Client: My target is a DUF2524 family protein from Brevibacillus: MSKDLLEMLEELHEDKQRYVHYLEQSEKSLSQLIMTKGDAHCADTLNLLQATESEVETLQKLISYIDFKIKLLRVKEYAS
My starting binder is an antibody Fv: VH: QVQLVQSGAEVKKPGASVKVSCKAFGYNFLFYLLHWVRQAPGQGLEWVGWIFPELGFTNYAQKFQGRVTMTRDTSISTAYMELSRLRSDDTAVYYCARDGGDPSALDIWGQGTMVTVSS VL: DIQMTQSPSSVSASVGDRVTIACRASESIRNYLNWYQQRPGKAPQLLIYAASKLQSGVPSRFSGSGSGTDFTLTINSLQPEDFATYYCQQSYQNRLTFGGGTKLEIK

Predicted complex (target, then binder):
């Protein structure tokens, strides 16, 4: 494994850790919002709930893409 | 040299839309989140959202959901922020800023784009 | 969202002084705290990241400390170019938040 390839994999793993951390925080916030969700009196809470759901989905997609990039780099390493 | 260069100042009427551009130089545009941050005159910094340039994924602050759209053109290393249904309190300098990513910090900033919303 | 509170909102000081600016998070952000300097009419610039690490090109008279909820920015031997507004910002959550700023003015 080349030194450059190892550094690229390390950077991707660190990025993944960052986004996994963000996802964990967003999932915690989502759980709290769901537990406190009320009727129409919580319109600001409903807006925040929707934004938080969108954030979770976006982070999940980003993490999946990083996993895909890691897989591609390991295939390139094997082919050398 | 690593830099972000933004489009020029805009004057808009309430109800209009504005689209600000941010061109990246000297680094791989695809690999770093790009944030948008605004600052109303005499006020502090307010986060608007970010874009992941490679795939166009976005995350917006709650306050801007439904009014902001962030896009990019990867062929010219340029990001865009469009804000619709402008109000007078949208008057601000809008900055793009790169997230260095390890650890997360806004390490490169554009020069800012003044957007004035007035009758 | 994590709220960031800066104090003081402004401070007057003389060239050569030592200045300390405080930043508090509403919950623990470990060391995911950044400091920015903004000179009048200019874009902000990153000074310190990860609570205590100096960005490349930042003079050593700047230092940061703290973890958890309480953080400080210290400027040793204040210079004329240091009169600016300073912002803290958390990157613990994906949704970034900034402190309200501390304006450093010449006495």
What is the site like?

Consultant: It is a helical surface mixing charged side chains with tyrosines and leucines. Nothing here comes from an assay; structures and binding effects are all predictions. Numbering is sequential along each chain. Binder residues carry VH or VL, and the rest are the target's.

Client: Each round modifies the best design so far, the parent sequence. Could you tell me whether VL N94P tends to improve or spoil binding?

Consultant: It is predicted to spoil it badly. VL Asn94, in CDR-L3, rests against Tyr22, and the variant has no reliable placement on the target. Proline may restrict the loop unfavorably in this parent sequence.

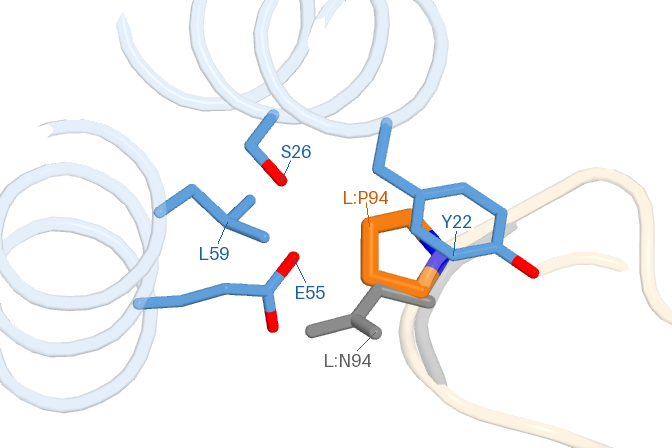
VL N94P is shown with the old side chain gray, the new one orange, and target Tyr22, Glu55 and Leu59 blue. The close-ups each come from a single predicted structure, whose polar contacts are dashed; a bond that most other predictions lack is treated as absent in the text.

Client: Identify the impact of VL Y32S with VL N94V.

Consultant: Predicted binding strength falls sharply. VL Tyr32, in CDR-L1, only grazes His21, while VL Asn94 meets Tyr22. No convincing complex emerges, and neither replacement can be blamed separately.

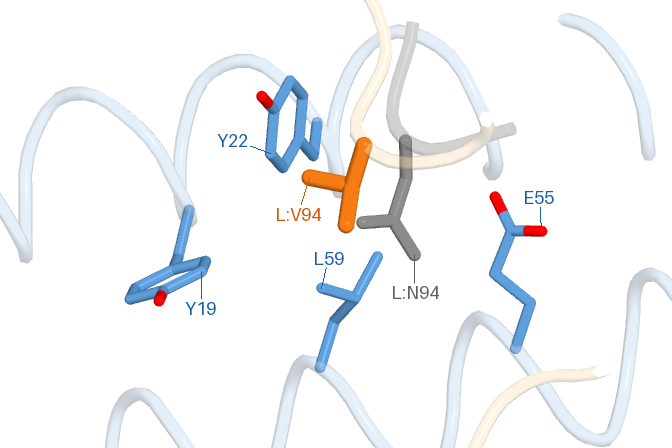
VL N94V is overlaid on the parent pose beside Tyr19, Tyr22, Glu55 and Leu59.

Client: Is VL Y92F with VL N94P going to bind worse?

Consultant: Yes, worse, by prediction. VL Tyr92 lies against His21 and Gln25, with a backbone hydrogen bond to His21. Phenylalanine keeps the ring, but the variant's position is too uncertain for contacts to explain the loss.

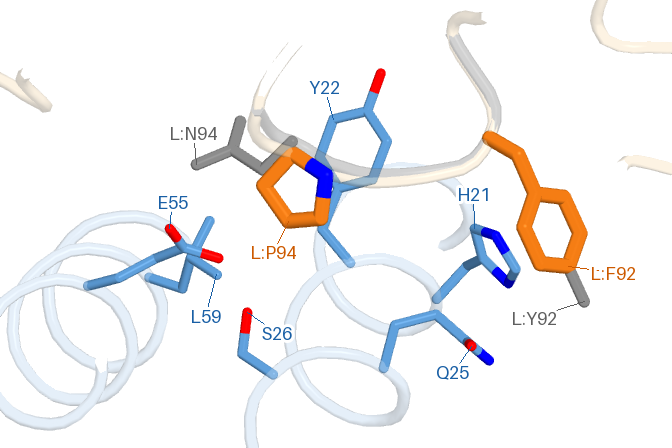
VL Y92F and VL N94P are overlaid on the parent pose near His21, Tyr22 and Gln25.

Client: Is VH F57E with VL Q93F expected to increase affinity?

Consultant: No; a large decrease is expected. VH Phe57, in CDR-H2, covers Thr58, Lys61 and Leu62, whereas VL Gln93 hardly reaches Tyr22. Glutamate plausibly suits that largely nonpolar contact poorly, though the replacements come together and yield no dependable pose.

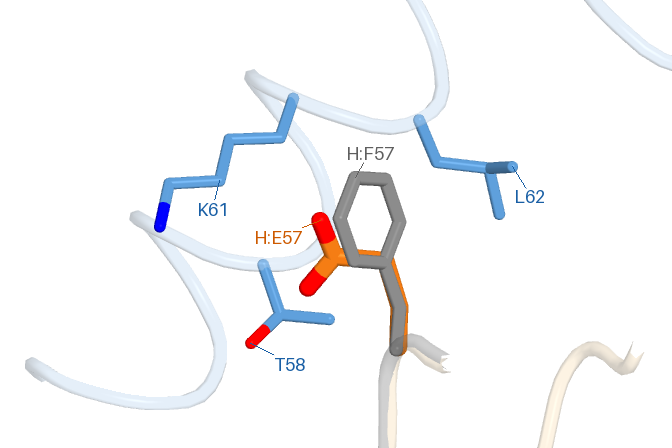
VH F57E is overlaid on the parent pose beside Thr58, Lys61 and Leu62.

Client: So if I introduce VH G101R, does binding go down?

Consultant: No, predicted binding goes up. VH Gly101, in CDR-H3, merely brushes Asp15 and Arg18. Arginine's long, positive side chain forms salt bridges with Glu11 and Asp15, which probably explains the gain. This becomes the parent sequence.

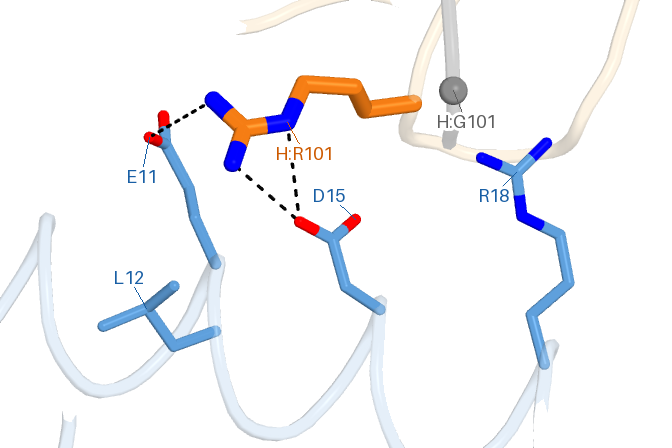
VH G101R is shown with Glu11, Asp15 and Arg18.

Client: Does VH R101Y represent an improvement?

Consultant: No, a large predicted regression. Tyrosine lacks the charge to replace the salt bridges to Glu11 and Asp15, and the variant cannot be placed with confidence. The arginine stays.

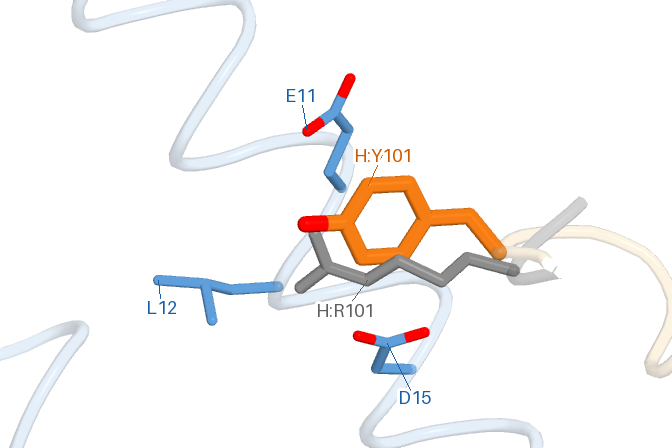
VH R101Y is shown with Glu11, Leu12 and Asp15.

Client: Would you tell me whether VL N94F tends to improve or spoil binding?

Consultant: It tends to spoil it in the model. VL Asn94 now touches Tyr22 and Glu55, and phenylalanine adds Tyr19 and Leu59. VH Ser104 gains a hydrogen bond to Tyr22 and VL Tyr32 meets His21, but VH Arg101 loses its bridge to Glu11. The bulky ring may shift the fit at a cost the added contacts cannot repay.

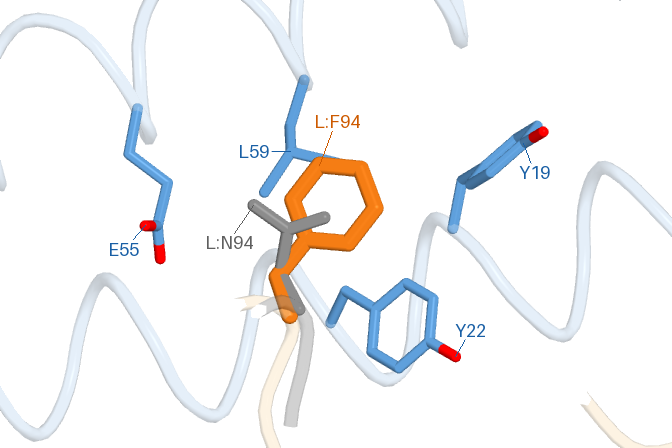
VL N94F is shown with Tyr19, Tyr22, Glu55 and Leu59.

Client: What is the impact of VL Y92F alone?

Consultant: Predicted binding strength is about unchanged. The ring contact and backbone hydrogen bond with His21 survive, while the Gln25 contact goes. The hydroxyl seems dispensable, but the parent sequence stays as it is.

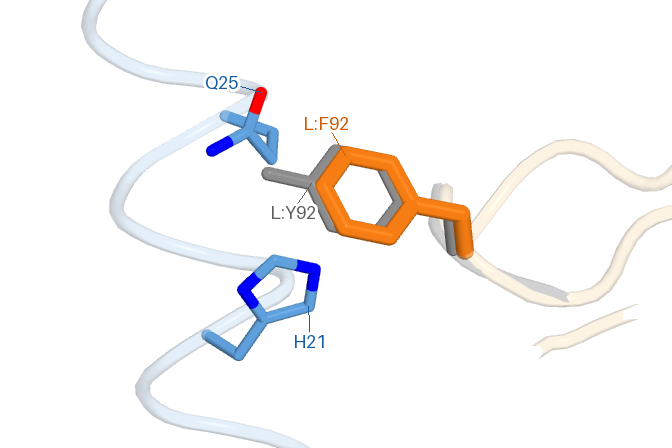
VL Y92F is shown with His21 and Gln25.

Client: Is VH L33E going to bind worse?

Consultant: No, about equally, by prediction. VH Leu33, in CDR-H1, leans on Tyr19. Glutamate keeps that contact, adding a hydrogen bond to it and a salt bridge to Arg18. Elsewhere, gains such as a hydrogen bond from VH Asn59 to Glu55 accompany losses such as VH Phe52 against Tyr65. These may cancel, and the replacement is not kept.

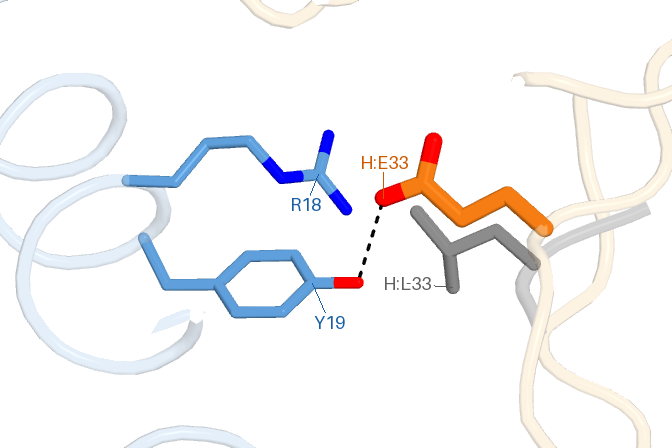
VH L33E is shown with Arg18 and Tyr19.

Client: Is VL N94F with VL R95S expected to increase affinity?

Consultant: No; a steep decrease is expected. VL Asn94 contacts Tyr22 and Glu55, and VL Arg95 makes a salt bridge to Glu55 that serine cannot. No trustworthy pose remains. Phenylalanine alone costs less, so losing the arginine probably adds to the damage.

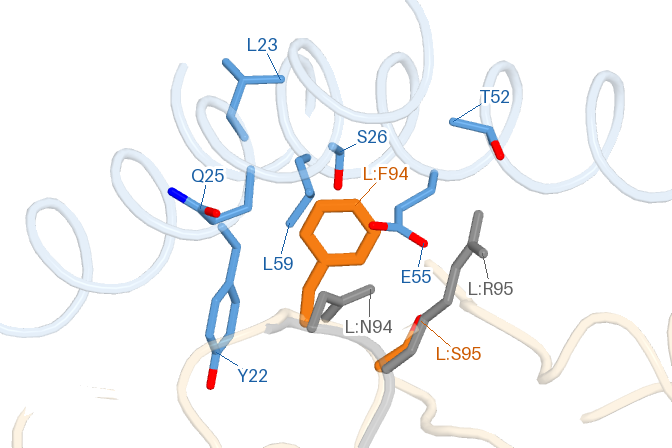
VL N94F and VL R95S are overlaid on the parent pose near Tyr22, Thr52 and Glu55.

Client: If I introduce VH D102R, does binding go down?

Consultant: No, it rises in the model. VH Asp102, in CDR-H3, puts a negative charge near Glu14. Arginine forms a salt bridge there instead and lies against Glu11 and Glu14, apparently turning repulsion into attraction. It joins VH G101R in the parent sequence.

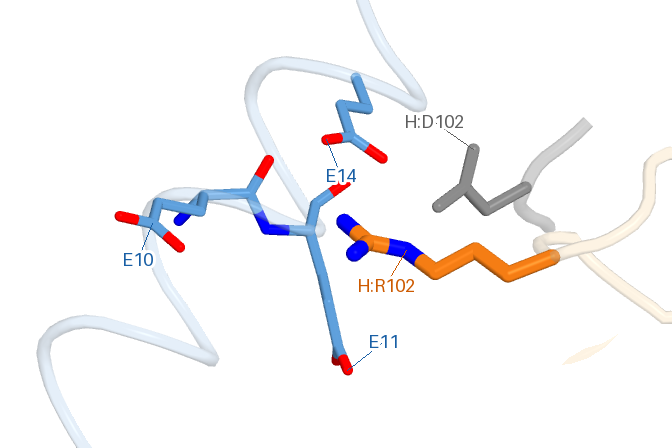
VH D102R is shown with Glu10, Glu11 and Glu14.

Client: On this parent sequence, does VL Y92F with VL N94P represent an improvement?

Consultant: Yes, a predicted improvement, and both are carried forward. VL Phe92 preserves the contacts with His21 and Gln25, while VL Pro94 keeps Tyr22 and Glu55 and adds Leu59. VH Trp50 also reaches Leu59, and VH Asn59 hydrogen-bonds to Glu55. Neither replacement is isolated here. The same pair hurts the starting design, so perhaps the CDR-H3 arginines secure a pose in which it fits.

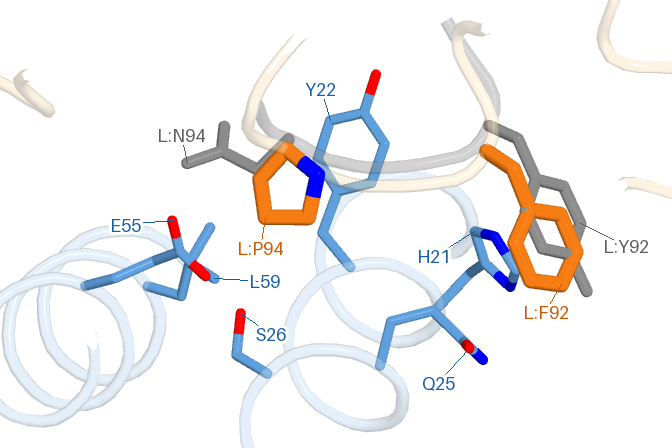
VL Y92F and VL N94P are shown with His21, Tyr22, Gln25, Glu55 and Leu59.

Client: Please tell me whether VH N59K with VH R101N tends to improve or spoil binding.

Consultant: It is predicted to spoil it severely. VH Asn59's hydrogen bond to Glu55 and VH Arg101's bridge to Asp15 disappear, and the binder sits differently: VH Lys59 meets Thr58, while VH Asn101 touches Met8 and hydrogen-bonds to Lys69. Either replacement could be responsible.

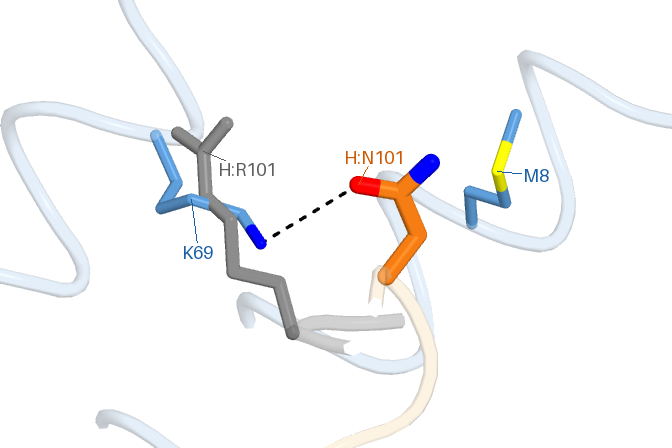
VH R101N is shown near Met8 and Lys69, with the parent binder overlaid on the variant's pose.

Client: Identify the impact of VH F57D with VL S91G.

Consultant: Computed binding strength decreases greatly. The pose changes, and VH Asp57 retains only Lys61, losing Thr58 and Leu62. VL Ser91 scarcely touches Tyr22, and glycine makes no consistent contact. Losing the ring is a likely cause, though glycine might also loosen CDR-L3.

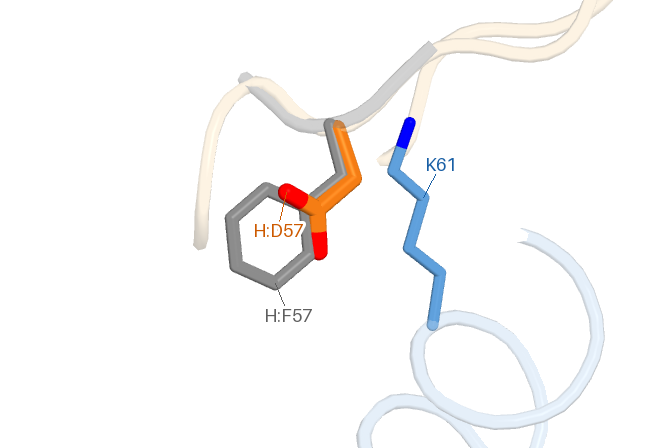
VH F57D is shown near Lys61, with the parent binder overlaid on the variant's pose.

Client: Is VH L33I with VH D99E going to bind worse?

Consultant: Yes, worse, in the prediction. VH Ile33 still meets Tyr19, and VH Glu99, in CDR-H3, keeps the salt bridge to Arg18. VH Arg101 even gains contact with Glu11, and VL Tyr32 with His21. The contacts do not explain this loss.

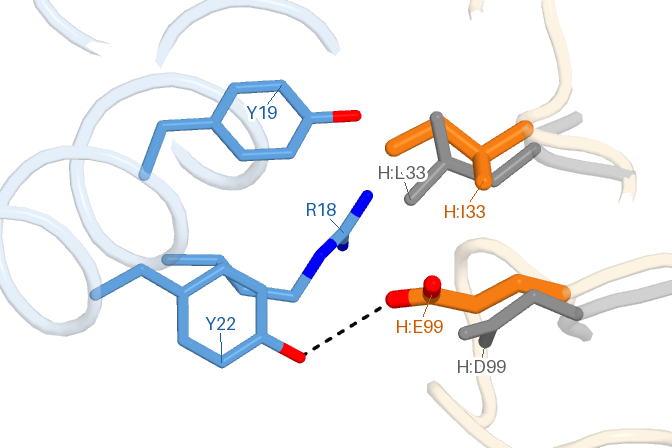
VH L33I and VH D99E are shown with Arg18, Tyr19 and Tyr22.

Client: Which design ranks highest overall?

Consultant: The one carrying VH G101R, VH D102R, VL Y92F and VL N94P. It has a confidently modelled interface and is predicted to bind far better than the start: VH: QVQLVQSGAEVKKPGASVKVSCKAFGYNFLFYLLHWVRQAPGQGLEWVGWIFPELGFTNYAQKFQGRVTMTRDTSISTAYMELSRLRSDDTAVYYCARDGRRPSALDIWGQGTMVTVSS VL: DIQMTQSPSSVSASVGDRVTIACRASESIRNYLNWYQQRPGKAPQLLIYAASKLQSGVPSRFSGSGSGTDFTLTINSLQPEDFATYYCQQSFQPRLTFGGGTKLEIK

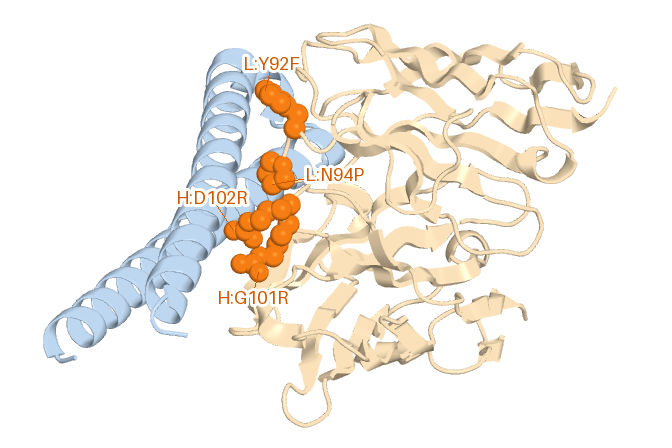
The whole complex shows the target pale blue, the binder pale orange, and side chains differing from the start as orange spheres.

Client: What does this target want from a binder?

Consultant: The predictions favor arginines at VH 101 and 102, facing the acidic patch of Glu11, Glu14 and Asp15. Other charge pairs join VL Arg95 to Glu55, VH Asp99 to Arg18 and VH Glu54 to Lys69. The aromatic VH Trp50, VH Phe52 and VH Phe57 cover the surface from Thr58 to Tyr65, though only the last is varied here. At VL 92, either tyrosine or phenylalanine suits His21, and proline at VL 94 is favored only alongside VL Phe92 and both CDR-H3 arginines.

They argue against tyrosine at VH 101, an acid at VH 102, a bulky ring at VL 94, and combinations that make VH 57 acidic or remove VL Arg95. Above all, they favor matched charges and preserved aromatic packing over simply adding contacts.